Biochemist: The target is the chagasin domain-containing protein (proteinase inhibitor I42) of an Acidobacteriota bacterium: MTSLSPTAPSNTLAPQATGTTTPTTTVAPAPTHAVGPDVPAGLTPATRTIAGSVGPLASYPAPCYVGLYACERYRFTLQREGAVEVTLSWQGGPRAMLIQLYRAGAGLVHEDVAPRDGAPTITFRRTGLEPMEYELRVVNWEPDTTHAFTMTLTTWQ

The starting minibinder is: GRIRNVKLGFEIKSSKSPKEIKEARKFIRERMKDMRKQVKDYAGAGMSRERIERKVEEFKERVKKIMKKLGIDVDIEYKLEDADDD

A model of the two together, with the target as the first chain:
């Protein structure tokens, strides 16, 4: 009686028959995440992942962003003209953190916040970056809380 | 138009002592200096007028909230200056 088991699937083509009920759905291509300009060909990527937290403002002797917010700062250097892509994800609401990219000792390159109704994550890419030192500032928008985060930094040069 | 900078002013409305008011004024002036620098950074990065205005409004509300916790009411006014001024 083992033949009544799964070995009689040729007449039990129900799984295959269910295939005829699968309409051909025109599936739009997966959305391409448009986070910035395409990176020029021929550059070498390097990726670093950082897990950290930003605590309450009272714990920070050197606050950022107009002197009113706690932040964690991370430096990286491009030796040649290049690009960067940053993904920041955190615990809390989408308005709990923001991110800034500065030229070290100089001006702002990029600032970003999560959409109000989106996930608590930010992704951005910048190209055509001058060969110099940069500083990422992971800013805690909530003065009395701690937010854990994960940040992926990819550079091309 | 493109923004060049921001002018910021404030008034304190409080019955706190002259010493407490003096300390509050110092705090607010220092934070306004920081905000003027931040607006220049935003302008240099090409941020739109509307986005810069939202950032200045957020700054105003943050400073007012901090001062309110100390029993000090503050009115803050600002004007964004276009690159075409002067």
């Amino acid at each position: 009686m083992t033949s009544l088991s799964p070995t009689a699937p040729s007449n039990t083509l129900a799984p295959q028959a269910t295939g005829t009920t699968t309409p051909t759905t025109t599936v739009a291509p997966a959305p391409t995440h448009a986070v910035g300009p395409d990176v020029p060909a021929g550059l070498t990527p390097a990726t670093r992942t950082i897990a950290g937290s930003v605590g309450p403002l009272a714990s920070y002797p050197a606050p950022c962003y107009v002197g009113l917010y706690a932040c964690e700062r991370y430096r990286f250097t491009l030796q040649r003209e290049g690009a960067v892509e940053v993904t920041l994800s955190w615990q809390g609401g989408p308005r709990a953190m923001l991110i800034q990219l500065y030229r070290a000792g100089a001006g702002l390159v990029h600032e970003d916040v999560a959409p109000r109704d989106g996930a608590p994550t930010i992704t951005f890419r910048r190209t055509g970056l001058e060969p110099m030192e940069y500083e990422l500032r992971v800013v805690n928008w909530e003065p009395d809380t701690t937010h854990a985060f994960t940040m992926t930094l990819t550079t091309w040069q | 138009g493109r923004i060049r900078n921001v002018k910021l002013g404030f008034e304190i409305k409080s019955s706190k002592s002259p010493k407490e008011i003096k300390e509050a004024r110092k705090f607010i002036r220092e934070r306004m200096k920081d905000m003027r620098k931040q607006v220049k950074d935003y302008a240099g990065a090409g941020m739109s007028r509307e986005r810069i205005e939202r950032k200045v409004e957020e700054f105003k509300e943050r400073v007012k909230k901090i001062m309110k916790k100390l029993g000090i009411d503050v009115d803050i006014e600002y004007k964004l200056e276009d690159a075409d001024d002067d």

Where do they meet?

Structural biologist: Two binder helices cover the target's loop around Val66 and Leu68 and the strands carrying Tyr102 and Glu111. Every structure and outcome here is computed, with no laboratory measurement.

Biochemist: True or false: F27Y/D41E weakens binding.

Structural biologist: True, the predicted loss is large. In helix 1, Phe27 originally rests on target Leu68 and Asp41 hydrogen-bonds to target Tyr102. No reliable pose emerges, so neither swap can be singled out.

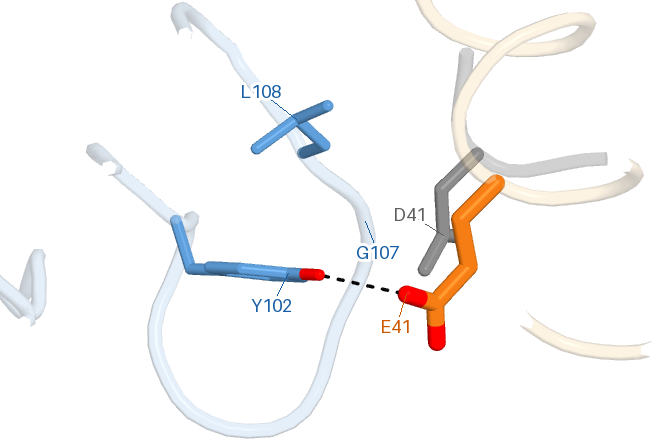
D41E near target Tyr102 and Leu108, with the old side chain gray, the new orange and target residues blue. Here and below, any dashes link polar atoms that lie close in one sampled model; the text goes by what most predictions agree on, which may be fewer bonds.

Biochemist: Is binding better after F27V/D34N/M35Q/D41S?

Structural biologist: No, it is predicted to be far worse, with no dependable pose. Binder Asp34 and Met35 normally cover target Val66; shrinking Phe27 and making Met35 polar may strip that greasy loop of cover.

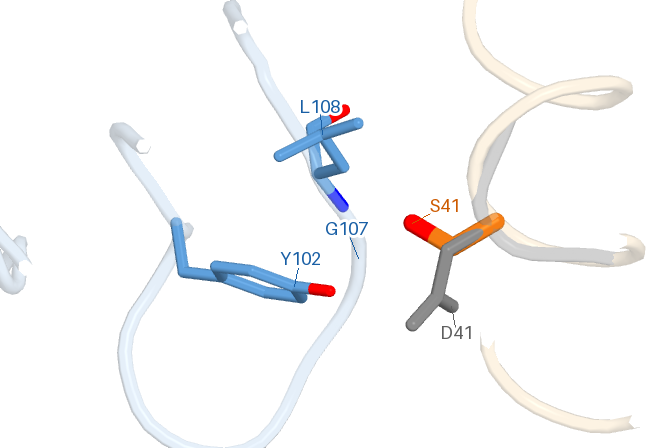
D41S, laid onto the earlier design's pose, near target Tyr102 and Leu108.

Biochemist: Does R31D/R51L improve affinity?

Structural biologist: No, predicted affinity plunges and the pose becomes uncertain. Arg31 in helix 1 and Arg51 in helix 2 donate hydrogen bonds to the backbone of target Val66 and Glu111, respectively. Neither replacement side chain can.

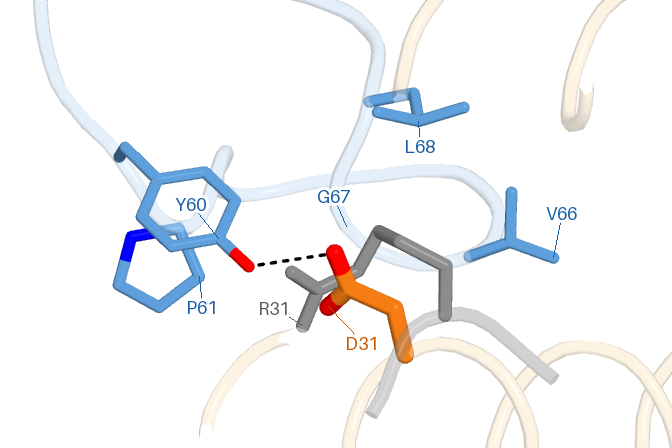
R31D near target Val66, Gly67 and Leu68.

Biochemist: Does R54E/I66V make the binder less effective?

Structural biologist: No, more effective in the prediction. In helix 2, position 54 has no steady contact either way. Ile66 only grazes target Leu68, whereas valine meets target Tyr60, as binder Phe27 and Arg62 now do too. The smaller side chain may let that ring settle. This becomes the parent sequence, carried forward until bettered.

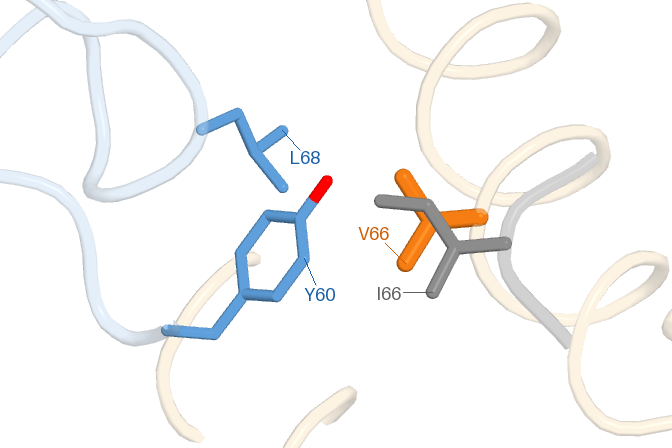
I66V near target Tyr60 and Leu68.

Biochemist: What would you expect from F27N/F59H?

Structural biologist: Expect much weaker binding, with no trustworthy pose. These phenylalanines, one per helix, share target Leu68, and Phe59 also touches target Val66. Polar replacements probably suit that hydrophobic patch poorly.

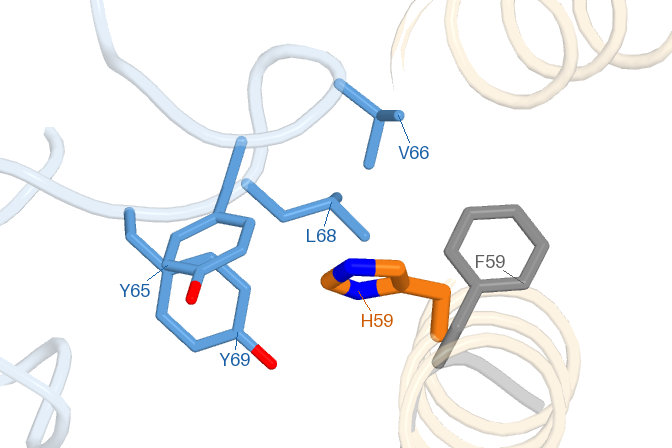
F59H near target Val66 and Leu68.

Biochemist: Compared with the parent sequence, does Q38V/D41M/R51I/E58D bind better?

Structural biologist: No, predicted binding declines steeply. In helix 1, Gln38 and Asp41 hydrogen-bond to target Tyr102, which their nonpolar replacements cannot do. Positions 51 and 58 contribute little contact before or after.

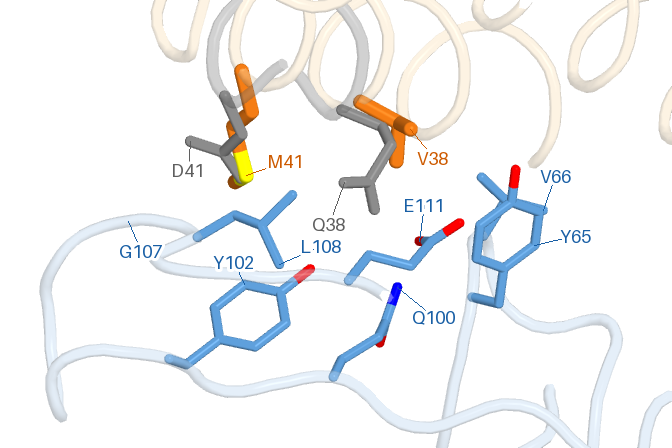
Q38V and D41M near target Val66, Tyr102 and Leu108.

Biochemist: True or false: D41Y/Y42L/R51Y/K69Y weakens binding.

Structural biologist: True, and greatly, as modelled. Leucine at 42 in helix 1 loses tyrosine's hydrogen bonds to target Tyr65 and Glu111, and Lys69's salt bridge from helix 2 to target Asp144 goes. The binder's new Tyr41 and Tyr51 reach target Tyr102 and Glu111, apparently without compensating.

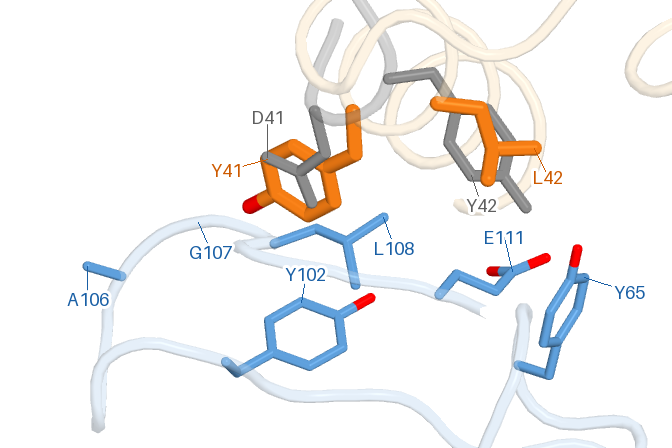
Y42L and D41Y near target Tyr65, Tyr102 and Glu111.

Biochemist: Is binding better after E58Q/F59Y/R62Q/K69E?

Structural biologist: No, the prediction is far worse and offers no firm pose. The parent's Arg62, in helix 2, hydrogen-bonds to target Tyr60 and the Leu68 backbone. Glutamine may fall short, and glutamate at 69 could repel target Asp144.

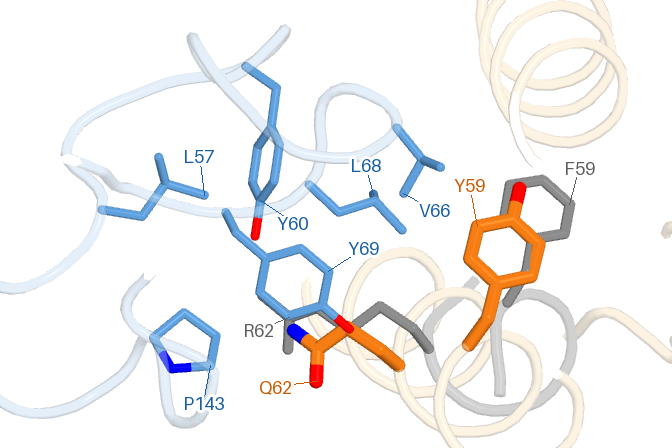
R62Q and F59Y near target Tyr60, Val66 and Leu68.

Biochemist: Does Y42M/K55W/E58Q/R62T improve affinity?

Structural biologist: No, computed affinity drops sharply and the binder shifts. Tryptophan at 55 in helix 2 trades lysine's salt bridge with target Glu111 for packing, and joins Gln58 against target Trp141. Binder Met42 and Thr62 keep some packing but lose their predecessors' hydrogen bonds.

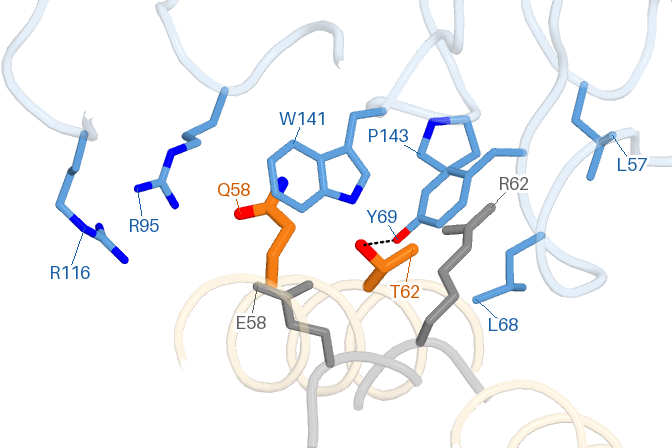
R62T and E58Q near target Leu68, Tyr69 and Trp141.

Biochemist: Does Q38M/R62P make the binder less effective?

Structural biologist: Yes, much less, by prediction. Methionine touches target Tyr65 and Val66 but gives up the bond to Tyr102. Proline loses both of arginine's hydrogen bonds and may distort helix 2.

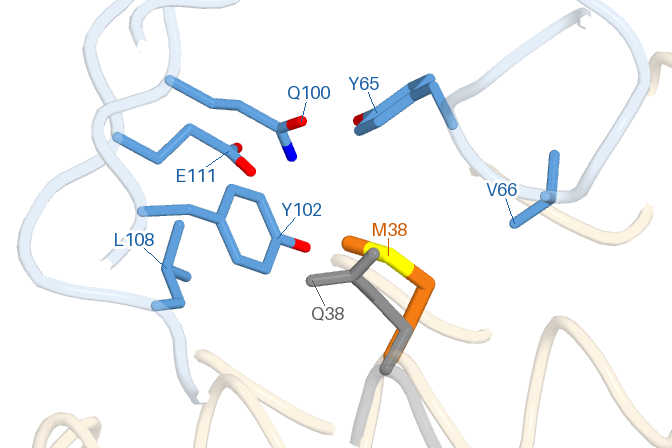
Q38M near target Tyr65, Val66 and Tyr102.

Biochemist: What would you expect from D34E/K55A/F59M/K69Y?

Structural biologist: Expect far weaker binding. Binder Glu34 still touches target Val66, but Met59 leaves target Leu68, and both lysines' salt bridges vanish. Binder Arg51 picks up target Glu111, seemingly not enough.

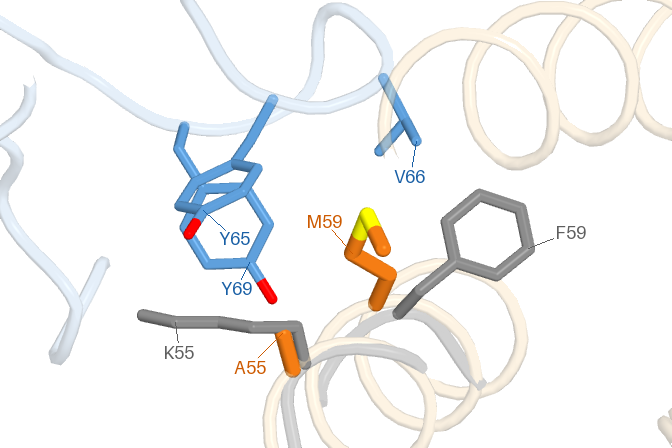
F59M and K55A near target Tyr65 and Val66, with the old binder laid onto the new pose.

Biochemist: Compared with the parent sequence, does I3V/R25K/A45I/K55R bind better?

Structural biologist: Yes, predicted binding improves. In helix 1, isoleucine at 45 nestles against target Leu108 and Val109, which alanine only brushes. Arg55 keeps the bridge to target Glu111 and adds contact with Val113, while binder Glu54 now pairs with target Arg95 and Arg116. Positions 3 and 25 lack steady contacts, though no swap is isolated. This is the new parent sequence.

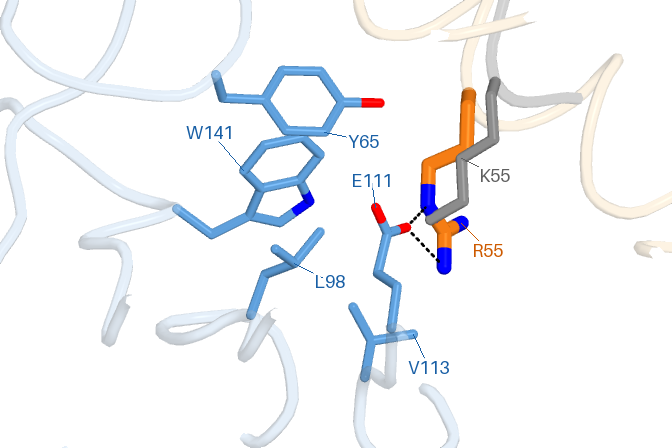
K55R near target Glu111 and Val113.

Biochemist: True or false: R31K/V63I weakens binding.

Structural biologist: True, it is predicted to bind less well. Lys31 still touches target Leu68 but loses Gly67 and the bond to the Val66 backbone, so charge alone seems insufficient. Ile63 in helix 2 gains packing on that same leucine.

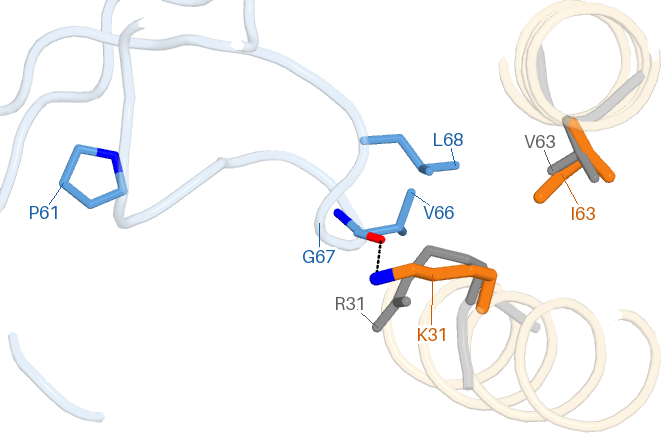
R31K and V63I near target Val66, Gly67 and Leu68.

Biochemist: Is binding better after R31L/D41Q/I45A/R62M?

Structural biologist: No, the computed result is worse. Binder Leu31 and Met62 preserve the arginines' packing without their hydrogen bonds, and Ala45 loses target Val109. Gln41 gains a bond to target Leu108's backbone, yet the round still falls short.

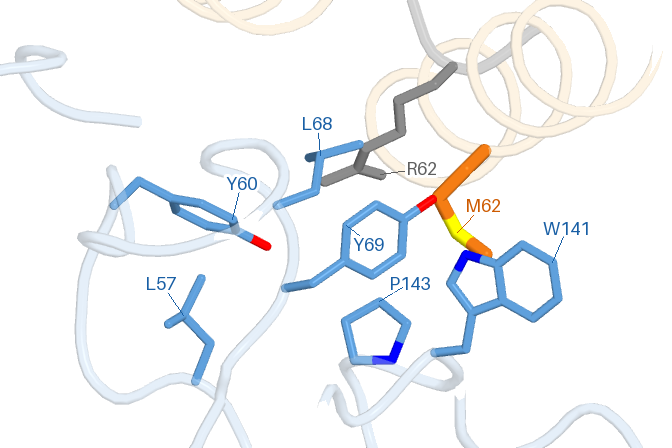
R62M near target Tyr60, Leu68 and Pro143.

Biochemist: Does D41E/R55N improve affinity?

Structural biologist: No, predicted affinity drops. Binder Glu41 makes a hydrogen bond to target Tyr102 that this parent's Asp41 lacks. Asn55, however, reduces the salt bridge with target Glu111 to a hydrogen bond and leaves Val113, plausibly the greater cost.

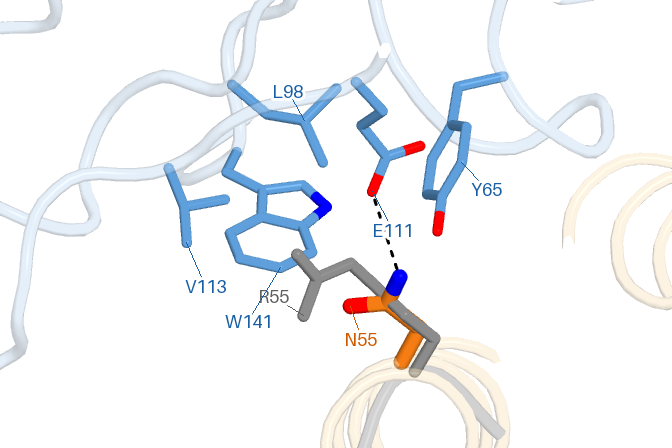
R55N near target Glu111, Val113 and Trp141.

Biochemist: Does D34E/M35Y/Y42G/R55L make the binder less effective?

Structural biologist: Yes, far less in the prediction. Binder Glu34 and Tyr35 stay on target Val66, but glycine surrenders nearly all of Tyr42's contacts and may loosen helix 1. Leu55 touches target Trp141 but cannot pair with Glu111.

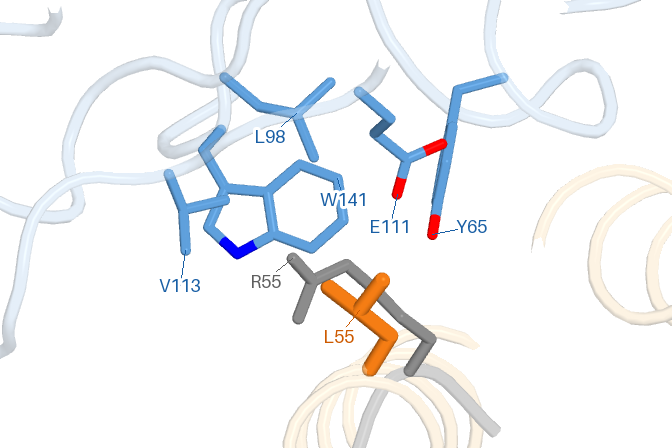
R55L near target Glu111, Val113 and Trp141.

Biochemist: Which design comes out best?

Structural biologist: The one carrying I3V/R25K/A45I/R54E/K55R/I66V, with a confident modelled interface and far better predicted binding than the start: GRVRNVKLGFEIKSSKSPKEIKEAKKFIRERMKDMRKQVKDYAGIGMSRERIEERVEEFKERVKKVMKKLGIDVDIEYKLEDADDD

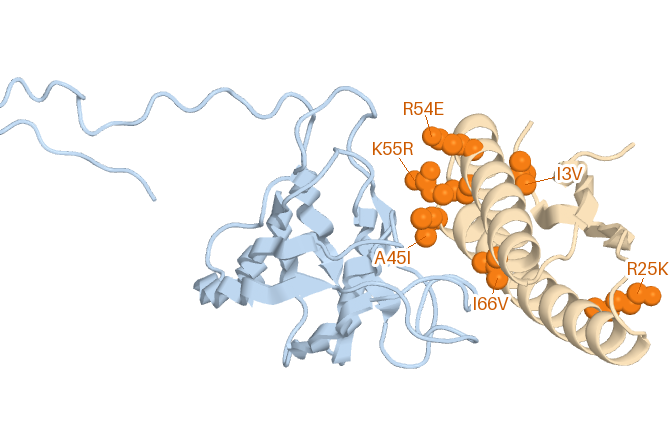
The final complex, with target pale blue, binder pale orange and side chains differing from the start as orange spheres.

Biochemist: What does this target want?

Structural biologist: The swaps come in groups, so individual preferences are inferences. The predictions favor hydrophobic cover: binder Phe27, Met35 and Phe59 over the target's Val66–Leu68 loop, valine at 66 against target Tyr60, and isoleucine at 45 against target Leu108 and Val109.

They also favor side chains that both pack and hydrogen-bond: binder Arg31 and Arg62 at that loop's backbone, Gln38 at target Tyr102, and Tyr42 at target Tyr65 and Glu111. Complementary charges complete the interface, with binder Arg55 facing target Glu111, Glu54 and Glu58 facing target Arg95 and Arg116, and Lys65 and Lys69 facing target Asp144.

Avoid making the phenylalanines polar, removing the positive charge at 55 or 69, or trading the hydrogen bonds at 31, 38, 42 and 62 for packing alone.